The target is the SecDF P1 head subdomain-containing protein from Cypionkella sp.

Target sequence: MNFRALALITLLQPVCPVFAEGAPFLSFELGGQTLEMPPEAIASVTLRKDYSDLDALDVTLIAAWTQRMADFTQDPQGQMMAIKVCGKLVAEPALQSQILNGRFMLTGDYQTVHAARASLGNRTCLN

Starting nanobody, numbered sequentially along the chain: QVQLQESGGGLVQPGGSLRLSCAASGDIFSINLVGWYRQSPGKQRELVATIFDDGETHHVYSVKGRFTISRENAKNAWYLQMNSLKPEDTGVYYCHANLRDLEQSWGQGTQVTVSS

A model of the two together, with the target as the first chain:
């Protein structure tokens, strides 16, 4: 039986979230629902500047995952969508419209965006 | 297609240094990023360092400060400078390229052995 109690045994050992069970490669949380994606869902990752001249990742999914993302985001209504890479929160934008084409931007602080670039670009969790 | 060829491995004492080289040929303009991976005996292949086409680098914690990935554009070559080598760095080191369109290429590997 694999309880979260293992993650709570921090008194004797540091929490090691990298041990596979609690750290999906890529996940989205929206309206109480979660969508998880494996590394092979990523078609491309490009570093660019957003409208505020901040670093952002332009992410495109492979076709097989485009419909699942569209379904997941079908009624966004400005809700916050938490985006995690390897268990680390990268961005939490307010989602104003459905993501129909499997393409989205990740924006956040510099260190978080660039760590995500390394993991997404190599299609493996780094740390 | 892209072909990768590693060189520079060998036997070295703890605290020593080696420089691995990776030469690319073929459709080199399709390369998005290059990484060095290693495989220790009985373990899975793991990423050690990566360099993107814009020159940004990333090194895993266990080698940060000791290893440096770099690129020489004029030679279509990438390097892994390995300093302060430890016995746990022993393994086969592979050059890897991610290409546009989800393709990838691996070199044949070069053995690094750190022992007294």
């Amino acid at each position: 039986m694999n309880f979260r109690a293992l993650a709570l045994i921090t008194l004797l050992q540091p929490v090691c979230p990298v041990f596979a069970e609690g750290a999906p490669f890529l996940s989205f949380e929206l309206g109480g629902q979660t969508l998880e994606m494996p590394p092979e869902a990523i078609a491309s990752v490009t570093l660019r500047k957003d409208y505020s001249d901040l670093d952002a990742l332009d992410v495109t999914l492979i076709a097989a995952w485009t419909q699942r993302m569209a379904d997941f985001t079908q009624d966004p209504q400005g809700q916050m969508m938490a985006i995690k890479v390897c268990g680390k929160l990268v961005a939490e934008p307010a989602l104003q419209s459905q993501i129909l084409n499997g393409r989205f931007m990740l924006t956040g602080d510099y260190q978080t965006v660039h760590a995500a670039r390394a993991s997404l670009g190599n299609r493996t969790c780094l740390n | 297609q892209v072909q990768l060829q590693e060189s520079g491995g060998g036997l070295v004492q703890p605290g020593g240094s080696l420089r691995l080289s990776c030469a690319a040929s073929g459709d080199i303009f399709s390369i998005n990023l290059v990484g060095w991976y290693r495989q220790s005996p009985g373990k899975q292949r793991e990423l050690v360092a990566t360099i993107f086409d814009d020159g940004e680098t990333h090194h895993v914690y266990s080698v940060k400060g000791r290893f440096t990935i770099s690129r020489e554009n004029a030679k279509n070559a990438w390097y892994l400078q390995m300093n302060s080598l430890k016995p746990e760095d022993t393994g086969v080191y592979y050059c890897h390229a991610n290409l546009r369109d989800l393709e990838q290429s691996w070199g044949q590997g070069t053995q690094v052995t750190v022992s007294s």

All structures and binding effects described here are predicted by computation rather than measured in a laboratory.

The first variant changes the binder from D to N at position 54, in CDR2, and from N to Y at position 98, in CDR3, and is predicted to impair binding severely. In the starting design, D54 forms a salt bridge with target R117, and N98 hydrogen-bonds to the backbone of target G121. The variant cannot be placed reliably on the target. Losing the charge that pairs with R117 is a plausible cause, but this result alone cannot separate the two substitutions. The starting design remains the parent sequence, on which the next variant is built.

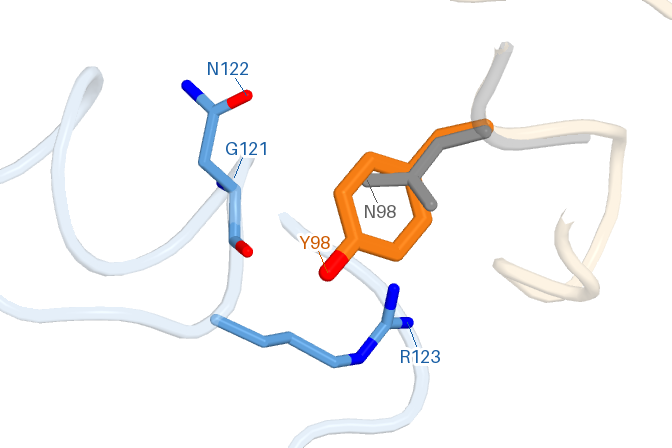
N to Y at binder position 98 near target G121, N122 and R123, with the old side chain in gray, the new one in orange and target residues in blue. Each close-up shows one of several predicted models, with close polar atoms joined by dashes; the description keeps to bonds found in a majority of the models.

Changing H to P at position 58, in CDR2, is expected to help. The histidine rests against target A118, whereas the proline has no consistent partner. The binder shifts, bringing its Y37 against target T124, while its E56 loses both a hydrogen bond and packing with target H114. Proline restricts the backbone, so the benefit may come from how the binder sits as a whole. This variant becomes the parent sequence.

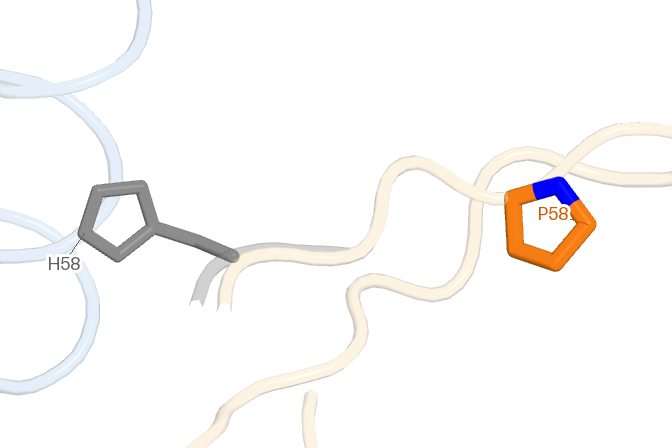
H to P at binder position 58, with no target residue close enough to be drawn.

With D to V at position 54, the design is expected to be a much weaker binder. Valine is hydrophobic and cannot replace the aspartate's salt bridge to target R117, which may be why no dependable bound structure emerges. D54 stays.

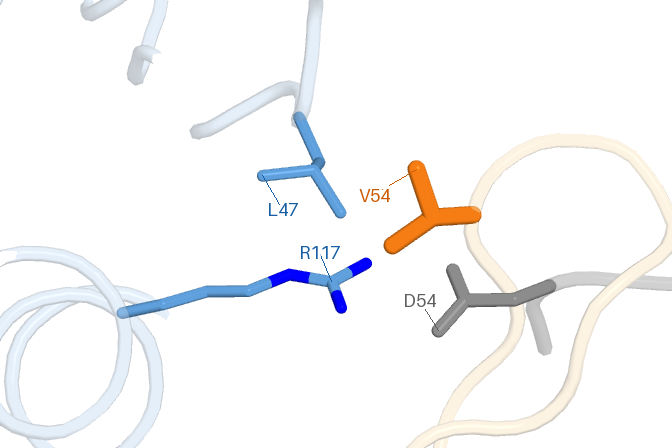
D to V at binder position 54, shown with target L47 and R117.

Substituting D to Y at position 54 is predicted to impair binding greatly. An aromatic ring can stack against arginine, but there is no sign that this makes up for the salt bridge to target R117, and the binder's placement becomes uncertain. The missing charge, perhaps along with the added bulk, is the likely problem. The parent sequence is unchanged.

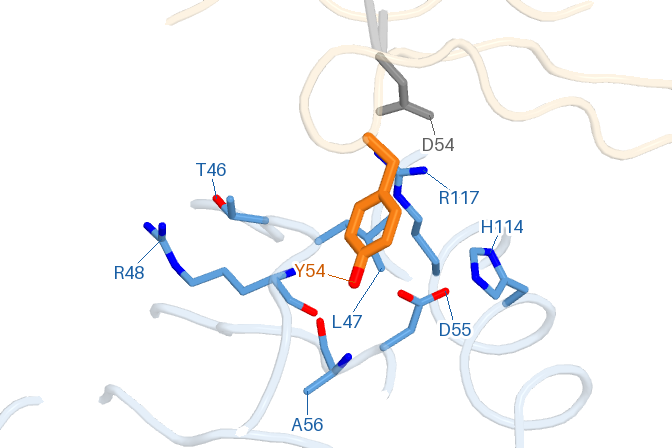
D to Y at binder position 54, among target residues including L47, R48, H114 and R117.

The next variant, T to K at position 50 in CDR2, is expected to hurt badly. T50 lies against target A118 and N122 and hydrogen-bonds to N122. With lysine, the complex is too uncertain to assign contacts. A long, charged side chain probably fits poorly where a short polar one sits close to the target helix, and T50 is kept.

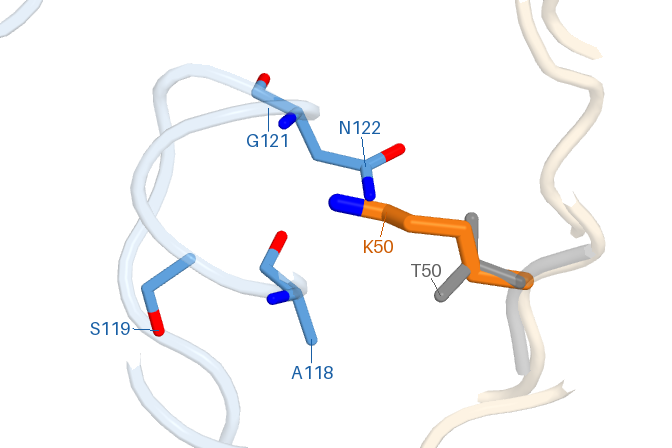
T to K at binder position 50, beside target A118, S119, G121 and N122.

Combining F to Y at position 52 with D to L at position 54, both in CDR2, is expected to give a far weaker binder. In the parent sequence, F52 covers target R117, A118 and G121 while D54 pairs with R117. The variant has no trustworthy binding arrangement. Removing the aspartate could account for this by itself, so tolerance for tyrosine at 52 remains unknown. Neither substitution is retained.

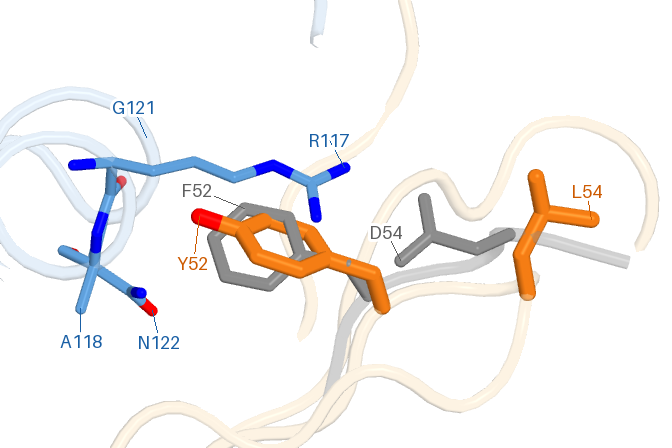
F to Y at binder position 52 and D to L at position 54, with target R117, A118, G121 and N122.

On its own, D to N at position 54 is predicted to impair binding sharply. Asparagine has nearly the shape of aspartate and can still form hydrogen bonds, yet the binder no longer docks convincingly. This is the clearest suggestion that the contact with target R117 depends on negative charge. It also means that the first variant's result need not reflect its tyrosine at 98. The parent sequence keeps D54.

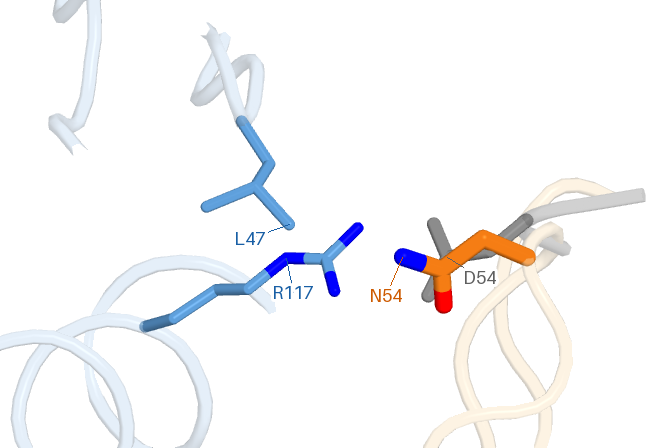
D to N at binder position 54, next to target L47 and R117.

In CDR3, N to W at position 98 is predicted to improve binding. The asparagine's hydrogen bond to the backbone of target G121 gives way to one with the backbone of N122, and the tryptophan also packs against target R123. The binder moves, so that its E56 regains target H114, its P58 meets target A118 and its Y37 leaves target T124. The broad indole ring plausibly suits the long arginine side chain, although the restored CDR2 contacts may contribute too. W98 joins the parent sequence.

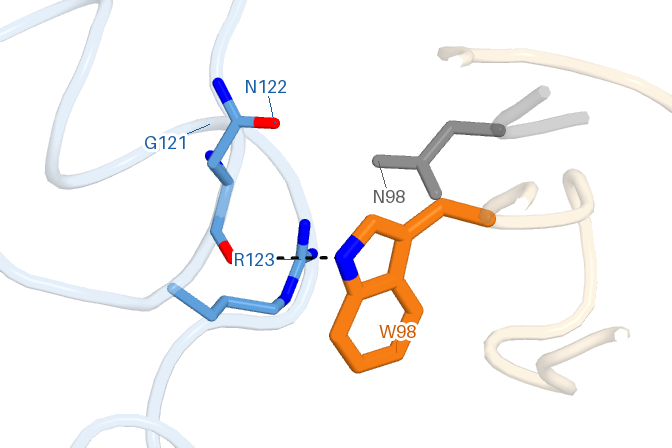
N to W at binder position 98, alongside target G121, N122 and R123.

A variant with L to N at position 33, in CDR1, and L to V at position 102, in CDR3, is expected to be a stronger binder. Where L33 rests on target G121 and N122, the new amide hydrogen-bonds to N122. V102 keeps the leucine's contact with target A43. Elsewhere, binder D53 gains a salt bridge to target R117, and binder W98 loses its hydrogen bond to the target backbone. A polar partner for N122 is a reasonable explanation, but neither substitution is tested alone. Both are carried forward.

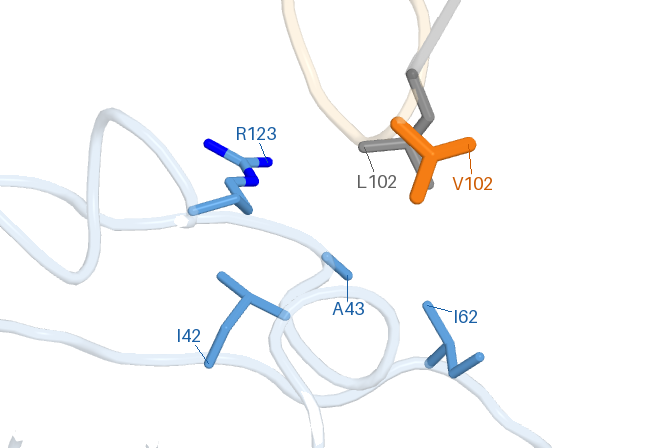
L to V at binder position 102, with target I42, A43, I62 and R123.

Pairing D to K at position 54 with D to R at position 101, in CDR3, is expected to hurt greatly. D54 bridges to target R117, while D101 only grazes target A43 and R123. Once both charges are reversed, no reliable complex is predicted. Lysine would probably repel R117, and the effect of arginine at 101 cannot be separated from that. Both aspartates stay.

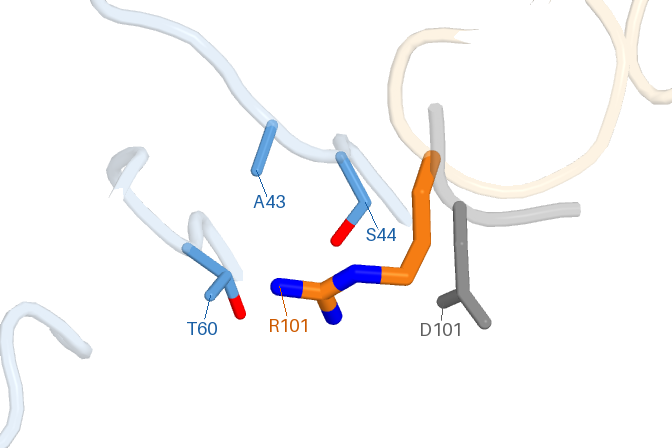
D to R at binder position 101, near target A43, S44 and T60.

Together, T to S at position 50 and V to P at position 102 are predicted to leave binding about the same. Serine preserves the hydrogen bond to target N122 but loses the threonine's packing there, and proline touches target A43 as valine does. A small hydroxyl-bearing residue at 50 and a compact nonpolar one at 102 seem sufficient, at least in combination. With no clear gain, the parent sequence retains T50 and V102.

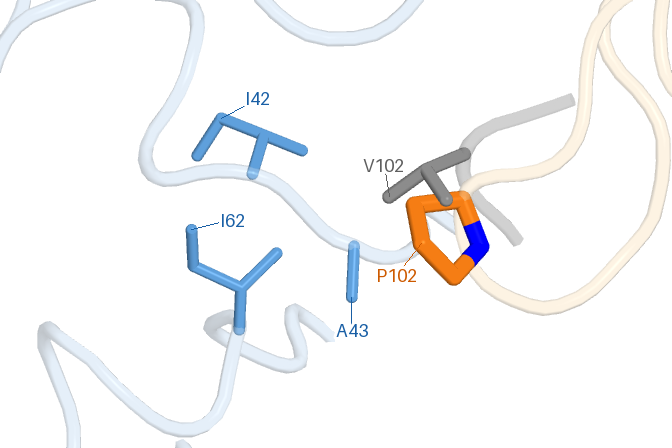
V to P at binder position 102, shown with target I42, A43 and I62.

The substitution D to E at position 54 is predicted to impair binding severely. Glutamate still forms the salt bridge to target R117, but the binder is repositioned. Its D53 loses R117 and its E56 loses target H114, while its H59 and Y61 settle against target H114 and A118, respectively. The extra methylene apparently preserves one ion pair at the expense of its neighbors. Length therefore seems to matter here as well as charge, and D54 is kept.

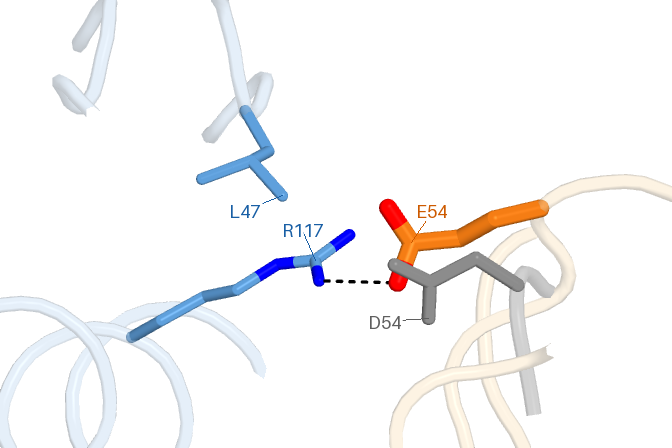
D to E at binder position 54, beside target L47 and R117.

Introducing T to A at position 57, in CDR2, along with E to R at position 103, in CDR3, is expected to help. Neither position makes lasting contact with the target before or after, so the contacts do not explain the gain, and it cannot be assigned to either substitution. Both enter the parent sequence.

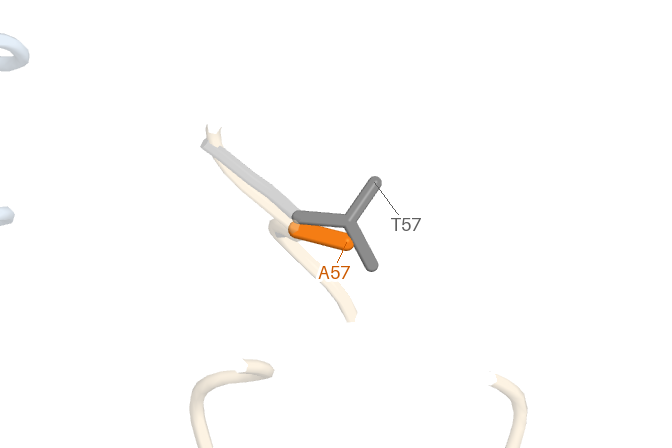
T to A at binder position 57, with no target residue near enough to be shown.

With F to D at position 52, the nanobody is expected to be a much weaker binder. The phenyl ring spans target R117, A118 and G121, and without it the bound arrangement is poorly defined. Although R117 is nearby, another acid apparently cannot replace a broad nonpolar surface against the helix, and it may crowd negative charge beside binder D53 and D54. F52 remains.

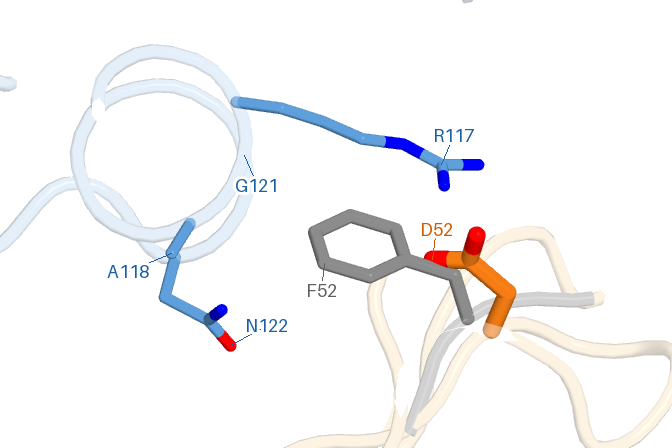
F to D at binder position 52, with target R117, A118, G121 and N122.

Changing N to L at position 33 and V to R at position 102 is expected to hurt badly. In the parent sequence, N33 hydrogen-bonds to target N122 and the backbone of G121, and V102 sits against target A43. The variant's contacts cannot be assigned with confidence. Because earlier parent sequences accommodate L33, suspicion falls on the large, charged arginine at a small nonpolar contact, but no variant isolates it. Neither substitution is adopted.

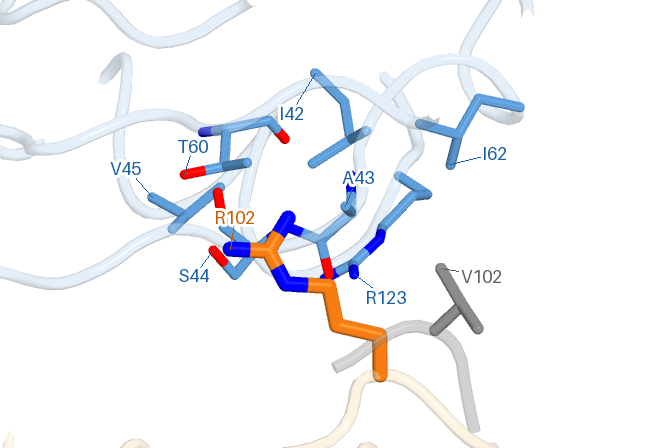
V to R at binder position 102, among target residues including I42, A43, I62 and R123.

The best design overall carries L to N at position 33, T to A at 57, H to P at 58, N to W at 98, L to V at 102 and E to R at 103. It is expected to be a much stronger binder than the starting nanobody, and its interface is predicted with confidence.

Final sequence: QVQLQESGGGLVQPGGSLRLSCAASGDIFSINNVGWYRQSPGKQRELVATIFDDGEAPHVYSVKGRFTISRENAKNAWYLQMNSLKPEDTGVYYCHAWLRDVRQSWGQGTQVTVSS

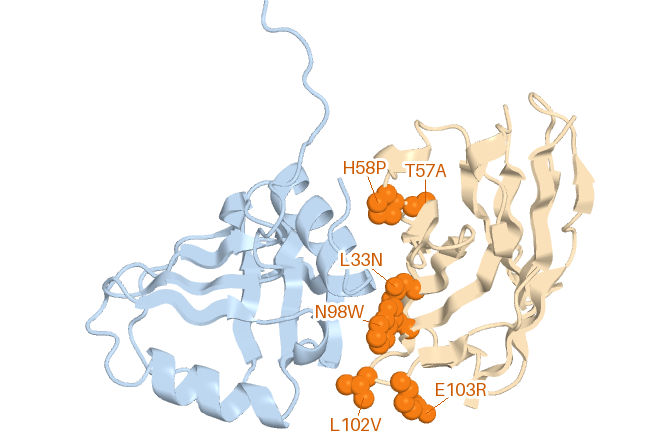
The whole final complex, with the target in pale blue, the binder in pale orange and the side chains that differ from the start as orange spheres.

The predictions favor a binder centered on the target helix from H114 to N122. Target R117 is met by three acidic binder residues, D53, D54 and E56, with E56 also engaging target H114. Position 54 is especially demanding, since none of the replacements tried matches aspartate, even glutamate. Along the same helix, the favored binder side chains are an aromatic ring at 52, a small hydroxyl-bearing residue at 50 to hydrogen-bond with target N122, and proline at 58 beside target A118. Asparagine at 33 gives N122 another polar partner, although its benefit is seen only together with valine at 102.

Around this core, the predictions favor tryptophan at 98 against target R123 and a compact nonpolar residue at 102 against target A43. In the final model, binder D101 also makes a backbone hydrogen bond with R123, binder L47 covers target N122, T124 and L126, and binder H59 and Y61 make backbone hydrogen bonds with target N127, with Y61 also lying against target C16 and P17. None of these four binder positions is tested individually. Binder A57 and R103 are favored as a pair, without an evident contact. The predictions argue against neutralizing, reversing or lengthening the acid at 54, placing lysine at 50, trading the ring at 52 for an acid and, less certainly, putting arginine at 102.